The target is a PTS EIIB type-4 domain-containing protein from bacteria.

Target sequence: MIKLVRVDHRLLHGQVAFSWTNGLNADCILVASDSVVNDEVWKTTLKLGKPSGVKLVIKNMEDSIKALNSGVTDKYNLIIVVQTIADAKRLAEGYTEIKSINLGNTKESSVTKQISKQVFVTEEEQKIVKELIGKGIEVEIRALVDDSKILASKVL

Starting minibinder, the first baseline: SDDVENTSVAVLLQLLRIAIKEMKRIAHSGDKDDIYQFRFLKIVAKRVLDLAKKNLIKYGIENGDKNPKEYKRFKKDVKKLEKEFDEFIASQ

The predicted pose of the binder on its target:
């Protein structure tokens, strides 16, 4: 049962490992990324940094979508983490049971607009977020599990 | 996912260098939002160091005679990074 779908460009790090995992009583974390599957150092960091007693699964985007559709993840209190808003769109298009997406931590650049302390979006990413909202998917902003939810529609 | 215990000494040394460098950057920045990341990296660095020491022993048994220069280099680097990590943590 999906408990969280989070956009976080650092994937598994302290906010996910300590706040979200504990707060949602998660027992499985799926890291869905086309880039991390080919990065041995990054994969090792994720494996060594995972919370005790929590299953960590690292898959590319295609295999992540296949796993979700197969039902093999249905038995877990599942957190899914993707790197980018574009990857969250790919996930939602490939697995239609996704009803909510958390914007947790995105990368700042010279072409981004800041919409919260940790969330920066390009014009194209704003279009993607509006598209997701238009399909009836909640897009919300929180860094930590106990933060007040801010709807992305109110800050774009 | 279950094969992390077999990670090479070379990869573990690379990861340890990266983790210490990032922890030092966070500590010098004073950025309160990085408190969770510092805590995470400290746990990772300690686990990486412990695993590097364990896998160095394995490397020495299996390859020490075949690759004596590389084994000596790994021993030197593990010792140096352990000292650097311990001194940095003690200064925090």
């Amino acid at each position: 049962m999906i408990k969280l779908v989070r956009v976080d460009h650092r994937l598994l790090h302290g906010q996910v490992a300590f706040s979200w995992t504990n707060g949602l009583n998660a027992d499985c974390i799926l890291v869905a990324s086309d880039s991390v599957v080919n990065d041995e150092v990054w994969k090792t960091t994720l494996k060594l940094g995972k919370p005790s007693g929590v299953k960590l699964v690292i898959k590319n985007m295609e295999d992540s979508i296949k796993a979700l559709n197969s039902g093999v993840t249905d038995k877990y209190n599942l957190i899914i983490v993707v790197q980018t808003i574009a990857d969250a769109k790919r996930l939602a298009e490939g697995y239609t049971e996704i009803k909510s997406i958390n914007l947790g931590n995105t990368k700042e650049s010279s072409v981004t607009k800041q919409i919260s302390k940790q969330v920066f979006v390009t014009e194209e990413e704003q279009k993607i977020v509006k598209e997701l909202i238009g399909k009836g998917i909640e897009v919300e902003i929180r860094a930590l599990v106990d933060d007040s939810k801010i709807l992305a529609s109110k800050v774009l | 996912s279950d094969d992390v215990e077999n990670t090479s000494v070379a990869v573990l040394l690379q990861l340890l260098r990266i983790a210490i460098k990032e922890m030092k950057r966070i500590a010098h920045s004073g950025d309160k939002d990085d408190i969770y990341q510092f805590r995470f990296l400290k746990i990772v660095a300690k686990r990486v160091l412990d695993l590097a020491k364990k896998n160095l022993i394995k490397y020495g048994i299996e390859n020490g005679d075949k690759n004596p220069k590389e084994y000596k280099r790994f021993k030197k680097d593990v010792k140096k990074l352990e000292k650097e990590f311990d001194e940095f943590i003690a200064s925090q």

Nothing here was measured: all structures and effects on binding are a model's predictions.

Problem. Binder Tyr36 rests against target Gly14, Phe18 and Leu144. If we introduce Y36S, should we expect improvement?

Solution. No, expect no meaningful difference. Ser36 only grazes target Gly14, Gln15 and Phe18, which suggests that the ring is dispensable.

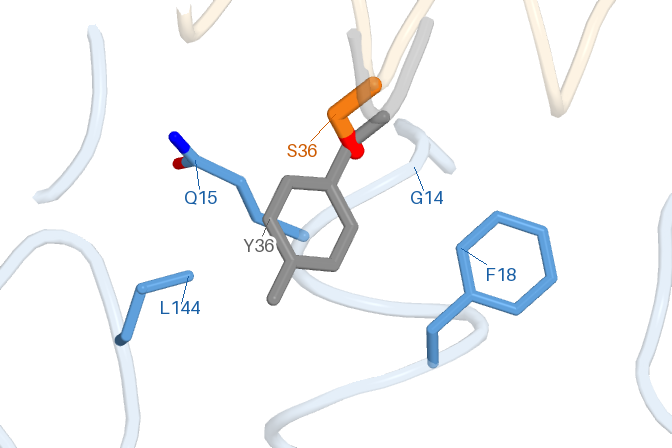
Y36S, with the old side chain gray, the new one orange, and target Gly14, Gln15, Phe18 and Leu144 blue. Dashes in these pictures mark polar contacts in a single prediction; a bond that most other predictions lack is treated as absent in the text.

Problem. Y36D puts an acid in place of that same ring. Is predicted binding enhanced?

Solution. No, it is essentially unaltered. Asp36 still meets target Gly14, while binder Asp33 loses its salt bridge to target Lys117, apparently at little cost.

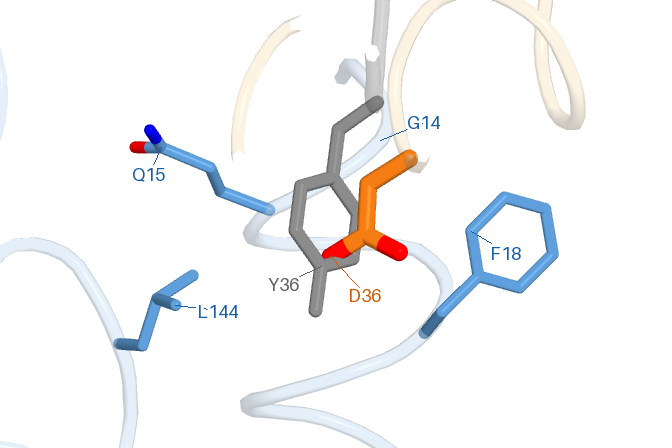
Y36D beside target Gly14, Gln15, Phe18 and Leu144.

Problem. Binder Ser1, in the terminal loop, has no stable target contact. True or false: S1H is predicted to favor binding over the baseline.

Solution. False; expect binding to be unaffected. His1 brushes target Lys47 and binder Phe40 gains contact with target Thr45, but neither seems to add much.

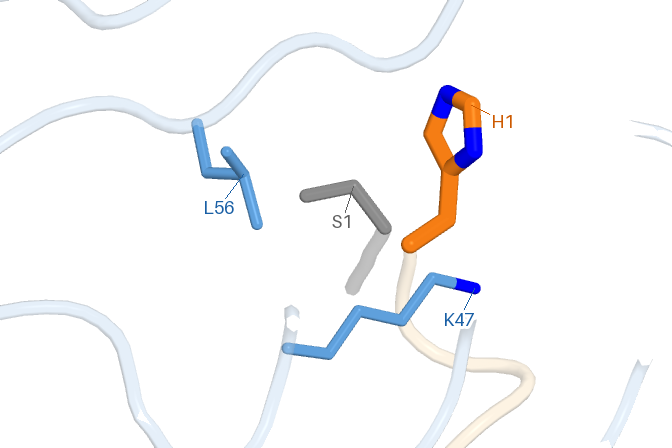
S1H with target Lys47 and Leu56.

Problem. Y36K replaces the binder ring lying on target Gly14, Phe18 and Leu144. Which way does predicted binding move?

Solution. Downward. Lys36 keeps only Leu144, binder Phe40 loses target Ala17, and binder Asp33 trades its salt bridge for a hydrogen bond to target Gln118. Y36D loses that bridge harmlessly, so lysine's length or positive charge is the likelier cause.

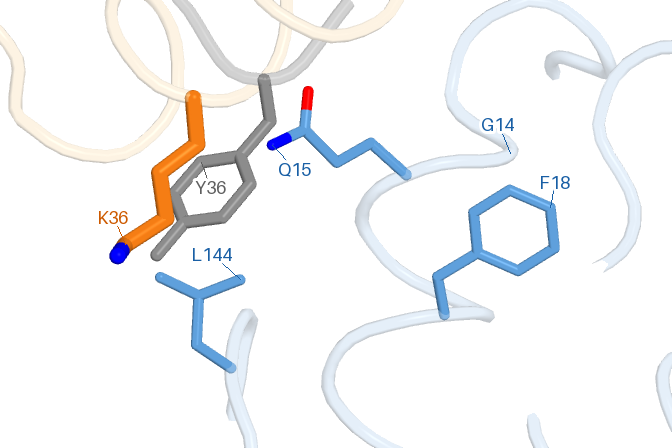
Y36K beside target Gly14, Gln15, Phe18 and Leu144.

Problem. Ile61, in the binder's third helix, has no lasting target contact. Should we expect I61S to help?

Solution. No, expect much the same binding. Ser61 also stays clear of the target, probably too distant to matter.

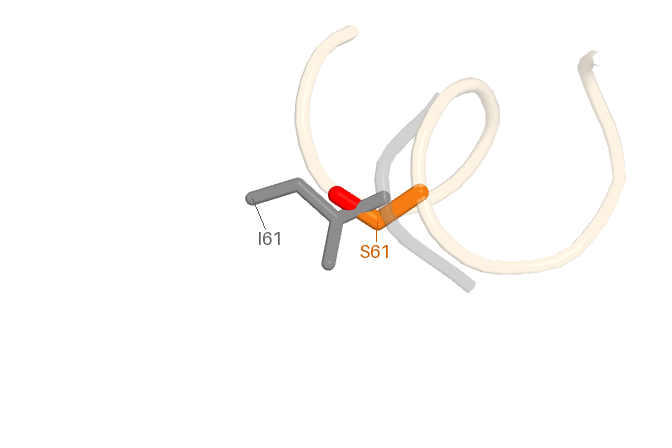
I61S, with no target residue near enough to draw.

Problem. Ile18, in the binder's second helix, also lacks a steady target partner. Does I18L enhance modelled binding?

Solution. No, it is essentially unaltered. Leu18 finds no partner either, and the similar hydrophobic side chains seem interchangeable.

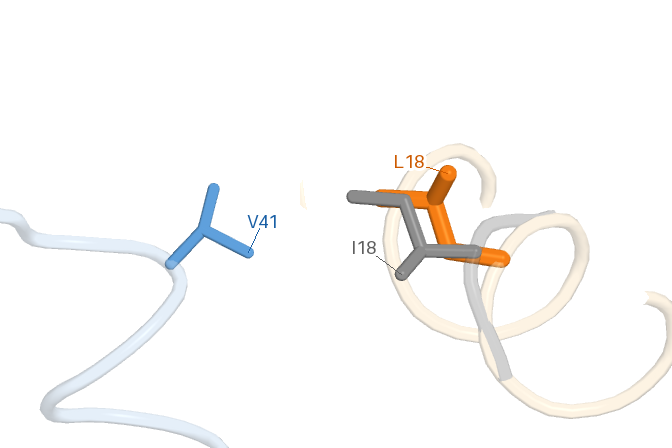
I18L with target Val41.

Problem. True or false: S1K, which adds a charge at the binder's unengaged first residue, is predicted to favor binding.

Solution. False; no effect is expected. Lys1 forms no lasting target contact, perhaps because the chain end is mobile.

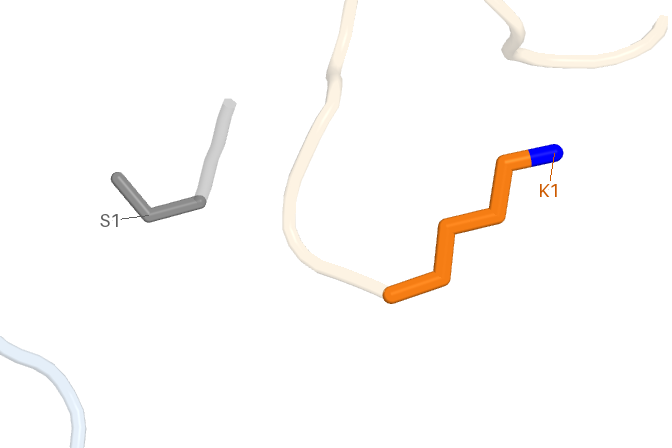
S1K, with the old binder overlaid on the new pose and no target residue close enough to show.

Problem. Binder Phe40, on the third helix, nestles among target Leu12, His13, Gly14, Ala17 and Gly49. Which way does predicted binding move with F40D?

Solution. Sharply downward. The complex can no longer be modelled reliably, so no new contacts can be assigned. Aspartate probably leaves this largely nonpolar pocket unfilled, and burying its charge would be costly.

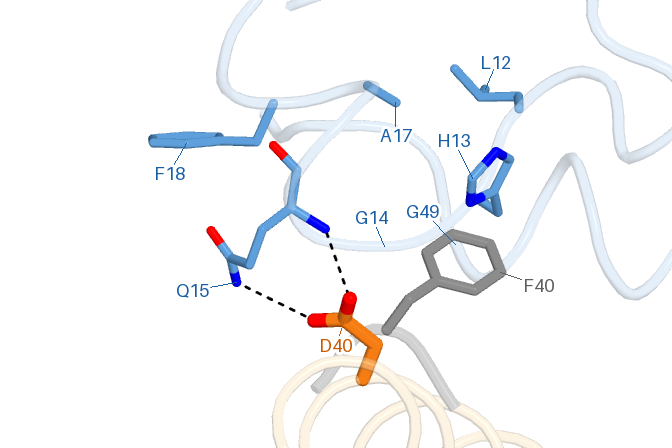
F40D with target Leu12, His13, Gly14, Ala17, Phe18 and Gly49.

Problem. Binder Arg39 leans on target Phe18. If we introduce R39L, should we expect improvement?

Solution. No, expect no real difference. Leu39 meets the same ring, suggesting that this contact needs hydrocarbon surface more than charge.

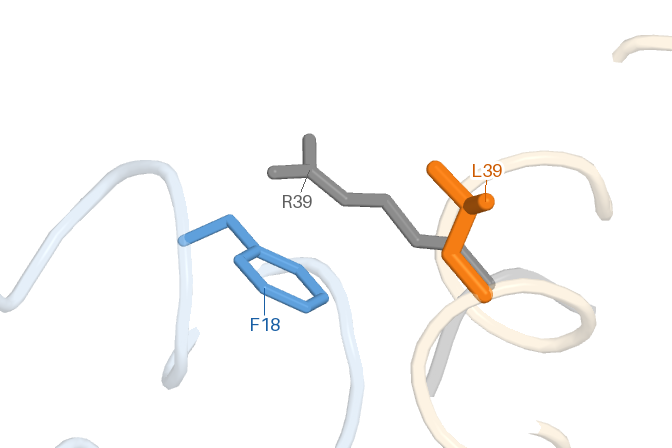
R39L beside target Phe18.

Problem. F40W enlarges the binder ring held by target Leu12, His13, Gly14, Ala17 and Gly49. Is predicted binding enhanced?

Solution. Yes, greatly, and this variant becomes the baseline. Trp40 gives up Ala17, keeps the others, adds target Phe18 and Thr45, and hydrogen-bonds to the Gly49 backbone. The indole likely fills the pocket better while supplying an NH donor that phenylalanine lacks.

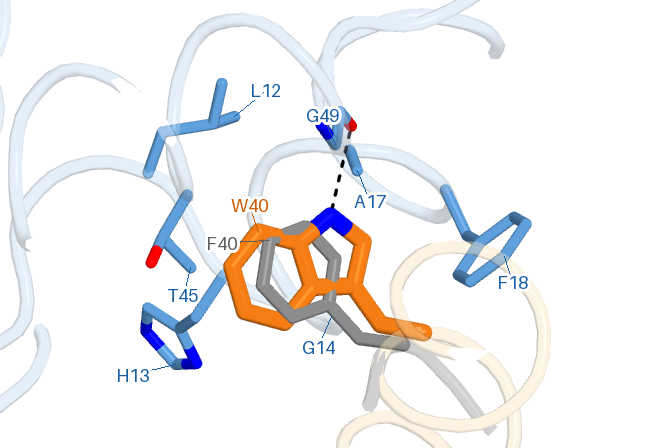
F40W among target Leu12, His13, Gly14, Ala17, Phe18, Thr45 and Gly49.

Problem. Binder Asp33 forms a salt bridge with target Lys117, while binder Val44 skims target Thr45, Leu48 and Gly49. True or false: D33Y+V44S is predicted to favor binding.

Solution. False; it is predicted to disfavor binding. Tyr33 lies against target Lys117, Ala143 and Leu144, and Ser44 grazes target Leu48 and Gly49. Binder Lys32 gains a salt bridge to target Asp147, but binder Trp40 loses target Leu12 and Thr45. A less snug tryptophan may explain the decline, though neither change can be blamed alone.

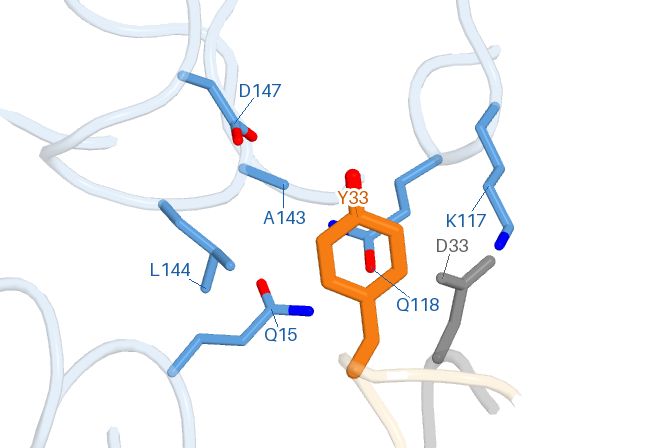
D33Y with target Gln15, Lys117, Gln118, Ala143, Leu144 and Asp147.

Problem. Neither Ile18 nor Lys32 of the binder consistently touches the target. Should we expect improvement from I18N+K32Q?

Solution. Yes, improvement is expected, and both changes join the baseline. Asn18 remains unengaged, and Gln32 only just reaches target Leu144. These contacts do not explain the gain, and the round cannot separate the two changes.

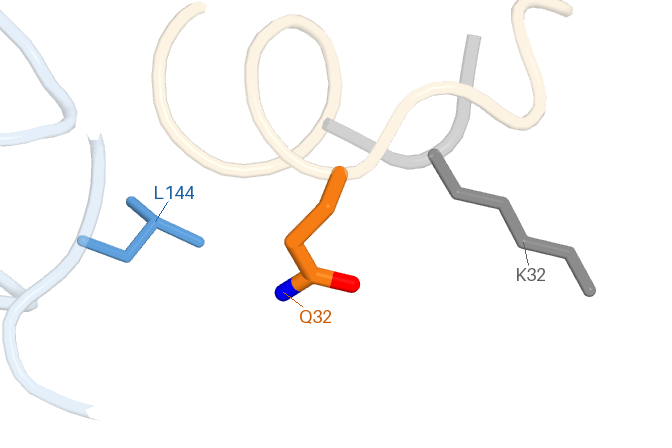
K32Q near target Leu144, with the old binder overlaid on the new pose.

Problem. In this baseline, Asp2 of the binder's first helix forms a salt bridge with target Lys47. Does D2G enhance predicted binding?

Solution. No, it is essentially unaltered. Gly2 has only faint contact with that lysine. The bridge may be worth little, as is common for ion pairs exposed to water.

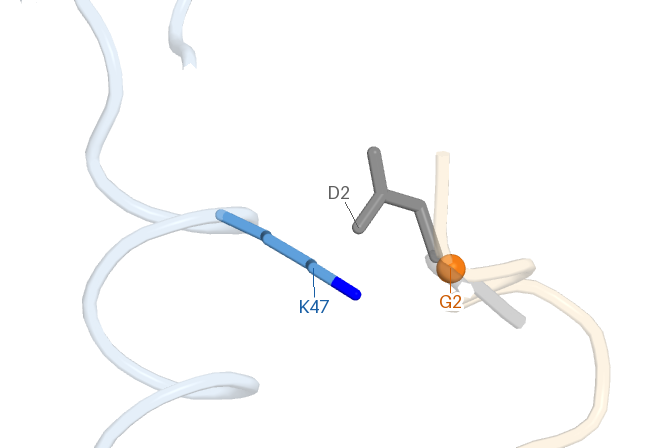
D2G beside target Lys47.

Problem. Binder Val48, in the third helix, lightly touches target Leu48. Which way does computed binding move with V48G?

Solution. Upward, and the change is carried forward. Gly48 touches just as lightly, but the binder's second helix shifts its contacts: Val11 gains target Glu40, Gln14 gains target Val41, and Leu15 exchanges target Val41 for Leu48. Removing the side chain may let that helix settle more favorably.

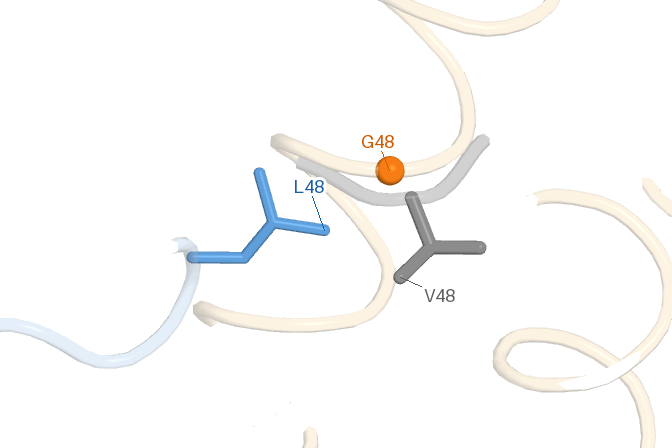
V48G beside target Leu48.

Problem. Binder Leu15 now sits against target Thr44 and Leu48. If we introduce L15Y, should we expect improvement?

Solution. No, expect a steep decline. Tyr15 contacts target Thr45 and Leu48, while binder Trp40 loses target Leu46. The bulkier, more polar ring probably fits poorly against this target helix, although the contacts only partly explain so large a drop.

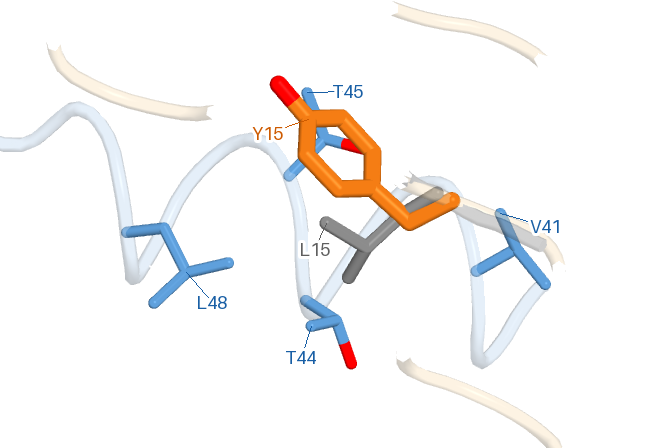
L15Y with target Val41, Thr44, Thr45 and Leu48.

Problem. Binder Ser1 now brushes target Lys47 and Leu56, and binder Asp33 makes a salt bridge to target Arg10 and a hydrogen bond to target Gln15. Does S1G+D33P enhance predicted binding?

Solution. No, it is essentially unaltered. Gly1 grazes target Lys47, and Pro33 has no steady partner. Target Lys117 loses a salt bridge with binder Asp31 but gains a hydrogen bond with binder Gln32, so the polar contacts here may be replaceable.

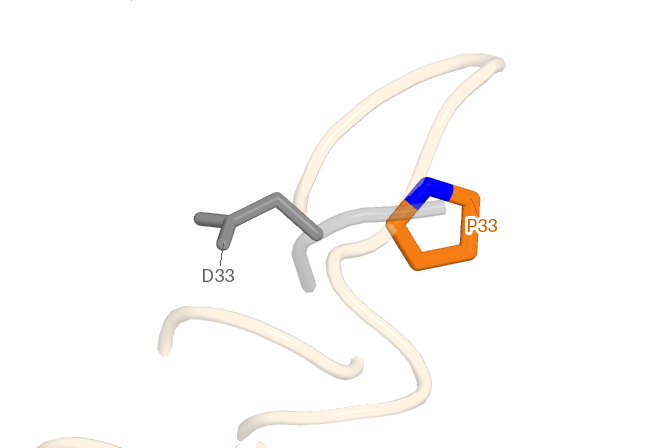
D33P, with the old binder overlaid on the new pose and no target residue within drawing range.

Problem. Binder Tyr36 now contacts target Gly14, Gln15, Phe18 and Leu144. True or false: Y36V is predicted to favor binding over the baseline.

Solution. False; expect binding to be unaffected. Val36 retains Gly14 and Phe18, binder Asp33 switches its salt bridge from target Arg10 to Lys117, and binder Trp40 loses target Leu46. Again, a small side chain seems sufficient here.

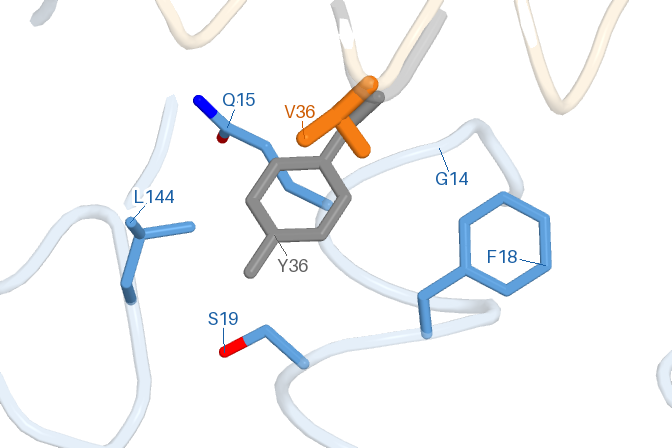
Y36V with target Gly14, Gln15, Phe18, Ser19 and Leu144.

The best design overall carries I18N+K32Q+F40W+V48G. Its interface is confidently modelled, and it is predicted to bind far better than the start.

Final sequence: SDDVENTSVAVLLQLLRNAIKEMKRIAHSGDQDDIYQFRWLKIVAKRGLDLAKKNLIKYGIENGDKNPKEYKRFKKDVKKLEKEFDEFIASQ

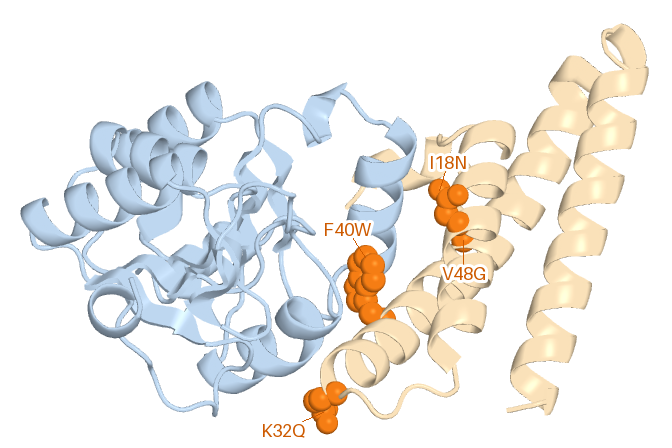
The final complex, with the target pale blue, the binder pale orange, and side chains that differ from the start as orange spheres.

Above all, the predictions favor a large aromatic at binder position 40. Tryptophan does best of those tried, occupying the pocket around target Leu12, His13, Gly14, Phe18 and Thr45 and hydrogen-bonding to the target backbone at Gly49. Around it, binder Arg39 and Ile43 cover target Phe18, while binder Arg47, which is never varied, hydrogen-bonds to the backbone of target Leu48 and Lys50.

Against the target helix bearing Thr44 and Leu48, the predictions favor leucine over tyrosine at binder position 15, and glycine over valine at binder position 48. They also favor binder Asn18 and Gln32 as a pair, for unclear reasons.

Binder positions 1, 2, 39 and 61 tolerate the changes tried, position 36 accepts serine, aspartate or valine, and individual salt bridges appear expendable. The choices predicted to harm the binder are lysine at 36, the D33Y+V44S combination and, most severely, aspartate at 40 or tyrosine at 15.